Reading a Minibinder Interface on an Anti-Sigma Factor Antagonist, One Substitution at a Time

Our target is an anti-sigma factor antagonist from Planotetraspora, possibly one domain of a longer protein. Proteins of this family help control bacterial transcription by binding anti-sigma factors.

Target sequence: MELLNVTVEPAHQQVTVRVRGEIDIATADHLQHILDAALQEAQVSRLEVDMSGVRFMDCSGLRALLHAKERLEKDGGTITLVNLTPQVDRVLSILGFDHSLSHNLLDSKA

The site has a largely nonpolar surface, with L62, L66, V91, I94 and L95 on helices and F56, F97, L105 and L106 in loops. Around it lie polar and charged groups: C59, S60, Q87, and two positive residues, R63 and R90. Everything described here, structures and outcomes alike, is computed by a structure prediction model rather than measured, and real binding may differ.

The binder is a 74-residue minibinder, and it starts as follows.

Starting binder: PSEEEYRRAVRSINYLLRELGLPKEERKAKIKELVEAIRDGELDPRLFQGLGSDKVDEENRQIWREIKEELEAQ

Computed backbone of the complex, before any changes:
Amino acid sequence: MELLNVTVEPAHQQVTVRVRGEIDIATADHLQHILDAALQEAQVSRLEVDMSGVRFMDCSGLRALLHAKERLEKDGGTITLVNLTPQVDRVLSILGFDHSLSHNLLDSKA
Amino acid sequence: PSEEEYRRAVRSINYLLRELGLPKEERKAKIKELVEAIRDGELDPRLFQGLGSDKVDEENRQIWREIKEELEAQ
């Protein structure tokens, strides 16, 4: 059994990526490479990442997802995460991210 | 959680938030919220491993010291 299993399902201007396993320092680069490849193959306007099979993700995993978001946004695309575990969802919320990894930095100053 | 687990969390979170461009005041505030959640058993500190290096970072040490002092004063 692989430490990380990723399924890429392309569709009409959208790619759905289903992730199973653990996303940590040992696997995050693999996920990042798969996402990069999926985003290069076609004009992708939406990337949906199904996290239902992910019960553990550390900060290296989050960094890989943010990398994919940055690439999509260069071309006006978006990312959406679905089925996050409660702990991951809470970490995103505290850091100020929504499920599209958009950052509400800031109400800090106008 | 051990002192070392907290320090690793601070290091990893601060690294991520610095890459996002958050100013220090906002980084410290977010880190404190996460440290409180770890302390209260609401978050697993292992979620905050894997970023940053072995290098001593004075900012990380200062942030952790300030957070500890603030939590002890509650």

In the starting model, binder helix 1 brings L16, L17 and L20 to target L62, L95 and F97, while binder E19 forms a salt bridge with target R63. On helix 2, binder L34 rests against target I94 and L95. A binder loop follows: E42 pairs with target R90, L43 and F48 reach target V91, L47 meets target F56 and Q87, and L51 covers target C59, S60 and R63. This is the first reference. Each candidate is compared with the reference of its moment, and replaces it only if the modelled interface improves.

1. The first candidate carries L47N/Q49R, and its modelled interface improves. In the reference, binder L47 touches target F56 and Q87 and shares a backbone-to-backbone hydrogen bond with target C59. N47 keeps that bond and adds a side-chain hydrogen bond to the backbone of target M57. Binder Q49 makes only slight contact with target D58, C59 and S60; R49 gains a backbone-to-backbone bond with C59. The added polar contacts may help, but the two substitutions arrive together, so neither earns the credit alone. The reference now carries N47 and R49.

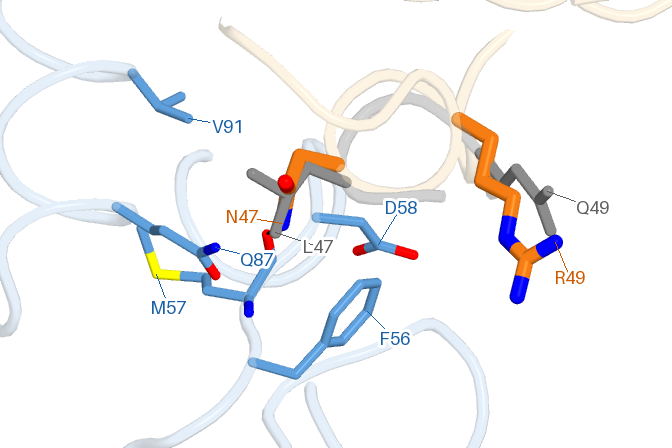
Close-up of L47N/Q49R, with old side chains gray, new ones orange, and target residues F56, M57, D58, Q87 and V91 blue. Each close-up shows one of several predicted models, with close polar atoms joined by dashes; some don't hold up in repeat predictions, and the text doesn't count them.

2. Next comes S12I/E26P, and the modelled interface deteriorates sharply. Binder S12, on helix 1, had touched target C59, and binder E26, on helix 2, had touched target L105. Neither replacement keeps a steady contact, and the whole binder sits differently. Proline is a poor fit within a helix, which may contribute, though the pair cannot be separated. The reference stays.

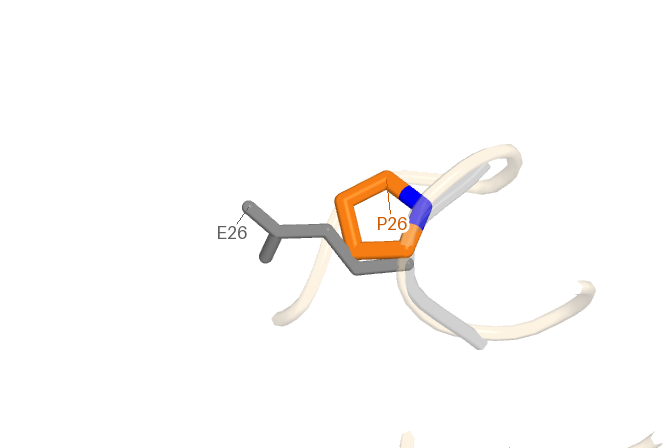
Close-up of E26P, with the old binder laid onto the new pose; no target residue is close enough to be drawn.

3. With L43W, the modelled interface deteriorates. Binder L43 sits in the loop against target R90 and I94. W43 touches both and adds V91, so local contact actually grows. Elsewhere, binder L16, L20 and L22 lose contacts with target L62, L106 and H103. The larger side chain may be too bulky here. The reference is unchanged.

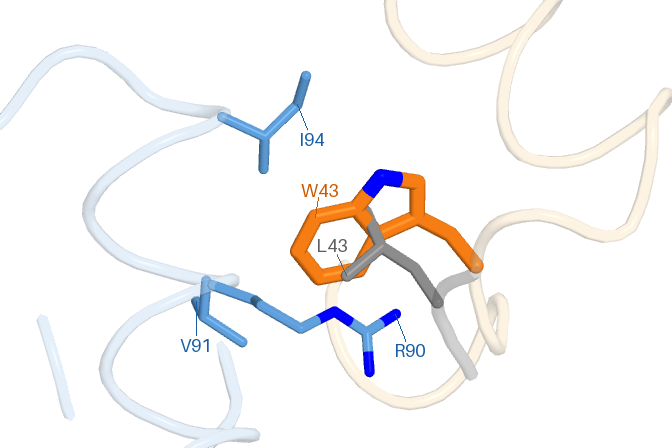
Close-up of L43W with target residues R90, V91 and I94.

4. The candidate N47E returns to the loop, and the modelled interface deteriorates. E47 keeps the backbone bond with target C59, touches target F56 and gains a hydrogen bond to target Q87. What it gives up is N47's side-chain bond to the backbone of target M57. That lost polar contact may outweigh the new ones. N47 remains in the reference.

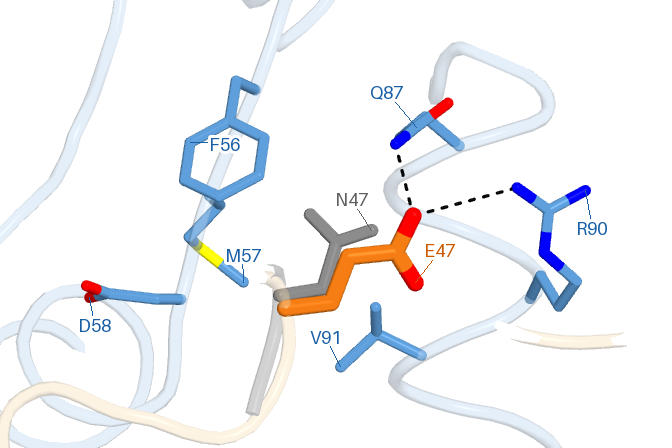
Close-up of N47E with target residues F56, M57, D58, Q87, R90 and V91.

5. Two positions along, R49W also leaves the modelled interface worse. W49 retains the backbone-to-backbone bond with target C59, but the neighbouring bond between binder N47 and C59 disappears. Tryptophan also replaces a positive charge with a large aromatic ring, which may suit this spot less well. The reference keeps R49.

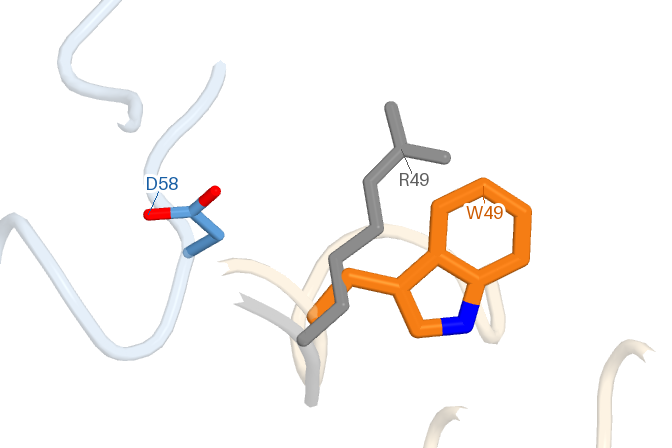
Close-up of R49W with target residue D58.

6. For F48W, the modelled interface deteriorates by a wide margin. Binder F48 lies in the loop against target V91. W48 reaches V91, I94 and L95, yet binder L22, E26 and L34 lose contacts with target H103, L105 and I94. More local contact does not mean a better prediction; the extra bulk may be hard to accommodate. F48 stays in the reference.

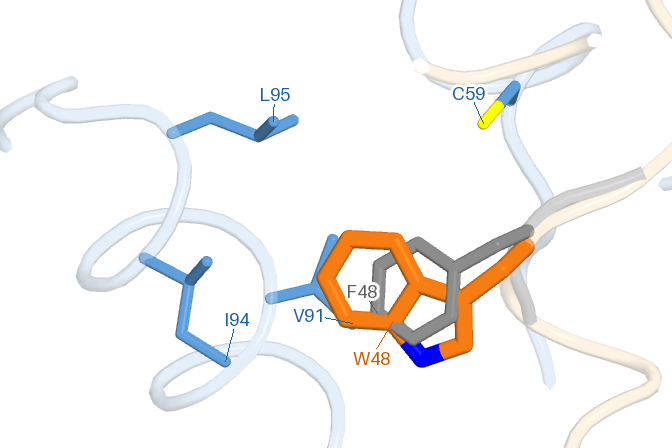
Close-up of F48W with target residues C59, V91, I94 and L95.

7. On helix 2, the substitution is L34E, and the modelled interface deteriorates severely. Binder L34 rests against target I94 and L95, both nonpolar. With E34, the model finds no placement reliable enough for contacts to be read. A negative charge facing two greasy side chains is a plausible cause. L34 is retained.

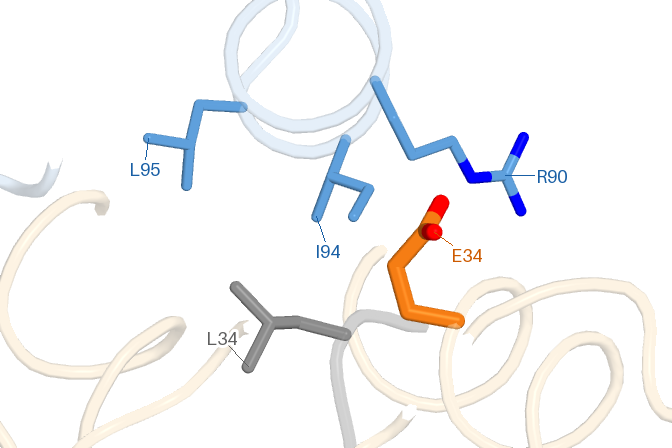
Close-up of L34E with target residues R90, I94 and L95.

8. L51I is a far smaller chemical change, yet the modelled interface again deteriorates greatly. Binder L51, late in the loop, covers target C59, S60 and R63. I51 still touches C59 and R63 but loses S60, and binder S12 loses its contact with C59. Both side chains are nonpolar and similar in size, so the contacts only partly explain so large a drop. The reference holds.

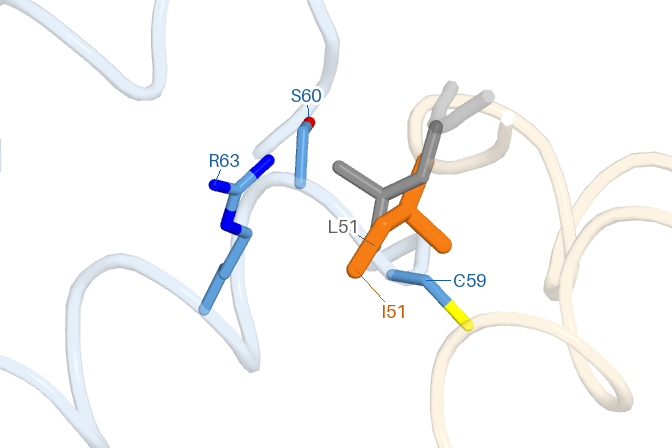
Close-up of L51I with target residues C59, S60 and R63.

9. R46K/L51H comes next, and the modelled interface deteriorates. K46 keeps the contact that binder R46 makes with target F56. H51, however, leaves target C59, S60 and R63 and touches target I25 instead, while binder N47 loses its backbone bond with C59. Replacing a nonpolar side chain with a more polar one may matter, but the shared trial cannot assign blame. Neither substitution is carried forward.

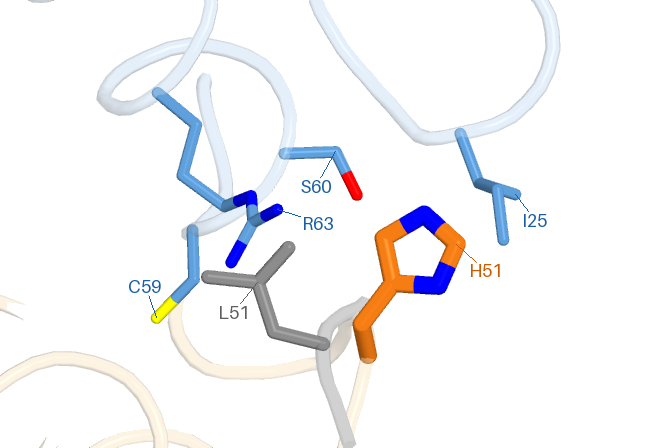
Close-up of L51H with target residues I25, C59, S60 and R63.

10. On helix 1, L16K gives a modelled interface that deteriorates. Binder L16 touches target L62; K16 only grazes target L66 and L95. Binder L51 also loses S60 and R63, despite a new backbone hydrogen bond from binder G50 to target R63. A positive charge among leucines is probably unfavorable. L16 stays.

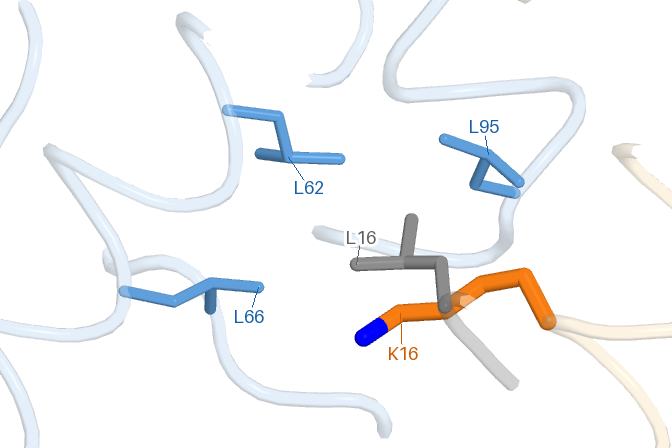
Close-up of L16K with target residues L62, L66 and L95.

11. With I13A, also on helix 1, the modelled interface improves. Binder I13 rests against target L95, and A13 scarcely reaches it. Nearby, binder L16 gains target C59, L20 gains H103 and N47 gains F56, though contacts to L105, L106 and I94 are lost elsewhere. The smaller side chain may ease crowding, but the mixed contacts do not settle the matter. A13 joins the reference.

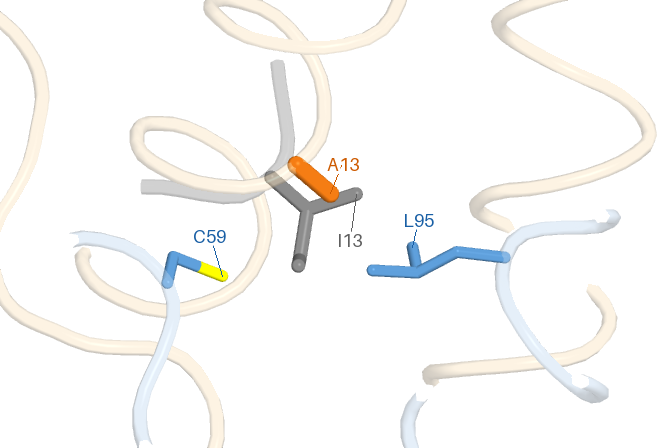
Close-up of I13A with target residues C59 and L95.

12. The substitution E33R, on helix 2, makes the modelled interface deteriorate. Binder E33 makes only light contact with target I94, and R33 touches it more firmly. Contact alone therefore does not explain the result; the reversal of charge may. E33 remains.

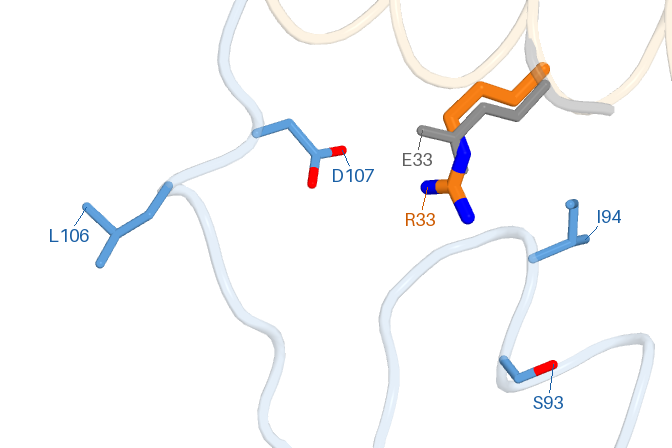
Close-up of E33R with target residues S93, I94, L106 and D107.

13. N47M puts a nonpolar side chain back at position 47, and the modelled interface deteriorates. M47 keeps the backbone bond with target C59 and touches target Q87, V88 and V91. It cannot replace N47's side-chain hydrogen bond to the backbone of target M57, a likely reason for the loss. The reference still has N47.

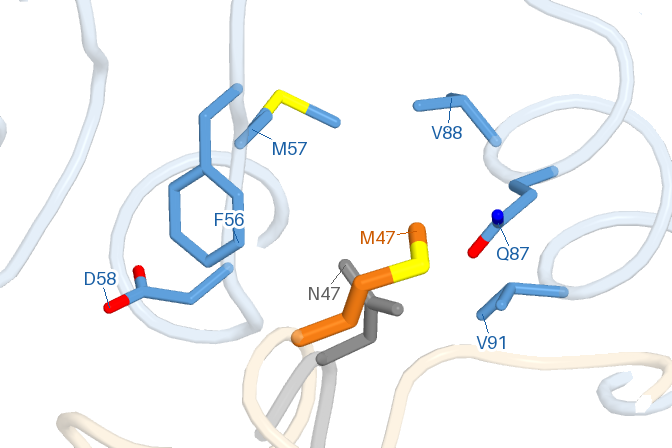
Close-up of N47M with target residues F56, M57, D58, Q87, V88 and V91.

14. At position 48 the candidate is F48V, and the modelled interface improves. Binder F48 now touches target C59, V91, I94 and L95, while V48 only brushes C59 and V91. Binder L16 gains target L66, L17 gains L95 and E26 gains L105, offset by other losses. Together with the W48 result, this suggests that a smaller nonpolar side chain fits better here. V48 enters the reference.

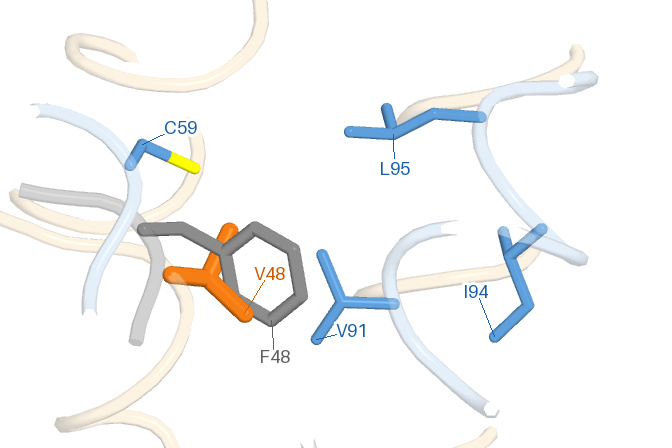
Close-up of F48V with target residues C59, V91, I94 and L95.

15. E33Q leaves the modelled interface about the same. Binder E33 touches target I94, and Q33 makes lighter contact. Removing the negative charge seems to cost little, which leaves R33's positive charge or greater length as possible reasons for its poorer result. With no gain, E33 stays in the reference.

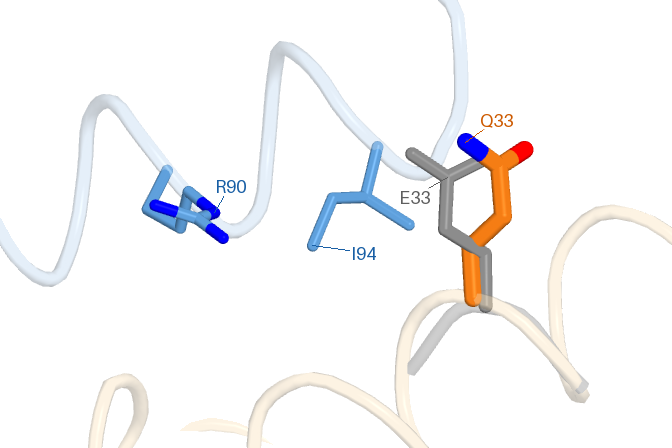
Close-up of E33Q with target residues R90 and I94.

16. In N47Q, an amide replaces an amide, and the modelled interface deteriorates. The longer Q47 bonds to the backbone of target Q87 rather than that of M57. Backbone hydrogen bonds from binder E42 and D44 to target Q87 also vanish. The extra length may carry the polar group away from its useful partner. N47 is kept.

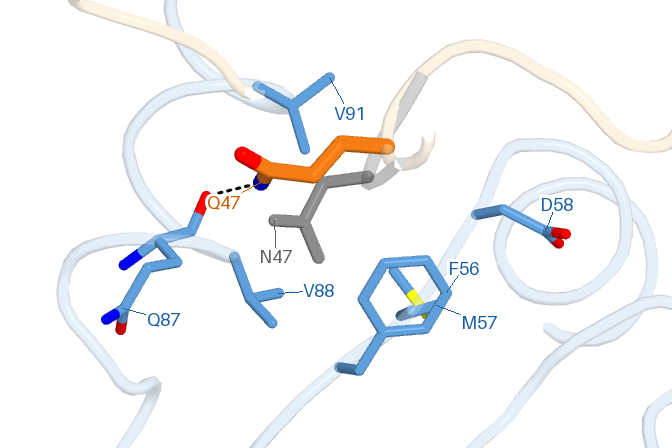
Close-up of N47Q with target residues F56, M57, D58, Q87, V88 and V91.

The best design overall is therefore the reference set by F48V. It differs from the starting binder by I13A, L47N, F48V and Q49R, and its modelled interface is much improved over the start.

Final binder: PSEEEYRRAVRSANYLLRELGLPKEERKAKIKELVEAIRDGELDPRNVRGLGSDKVDEENRQIWREIKEELEAQ

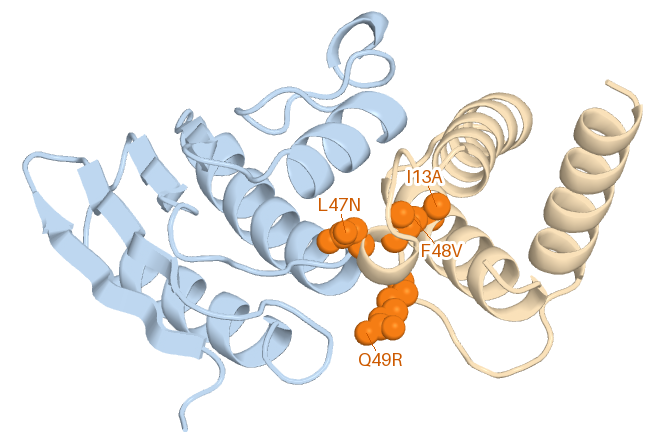
The whole final complex, with the target pale blue, the binder pale orange, and side chains that differ from the start shown as orange spheres.

What does this target want from a binder? The predictions favor nonpolar side chains over its greasy surface. Binder L16, L17 and L34 cover target L62, L66, I94 and L95, and charge at position 16 or 34 is best avoided. L43 and L51 are also worth keeping: tryptophan does worse at 43, and even isoleucine does much worse at 51. Histidine at 51 was tried only alongside R46K, so its own effect is uncertain.

Size matters as much as greasiness. The predictions favor alanine at 13 and valine at 48, and at 48 the largest side chain fares worst, so filling space for its own sake is poor advice.

Position 47 calls for a short polar side chain. Asparagine bonds to the backbone of target M57, and glutamate, methionine and glutamine all lose that bond and do worse. At 49, arginine is preferred to tryptophan, but its advantage over the original glutamine is unproven because it arrived with N47. Position 33 tolerates glutamate or glutamine, but not arginine.

Finally, binder E19 and E42 form salt bridges with target R63 and R90. No substitution tests them, but opposite charges make them sensible to keep. Proline at 26 and isoleucine at 12 are best avoided as a pair, with their separate effects unknown.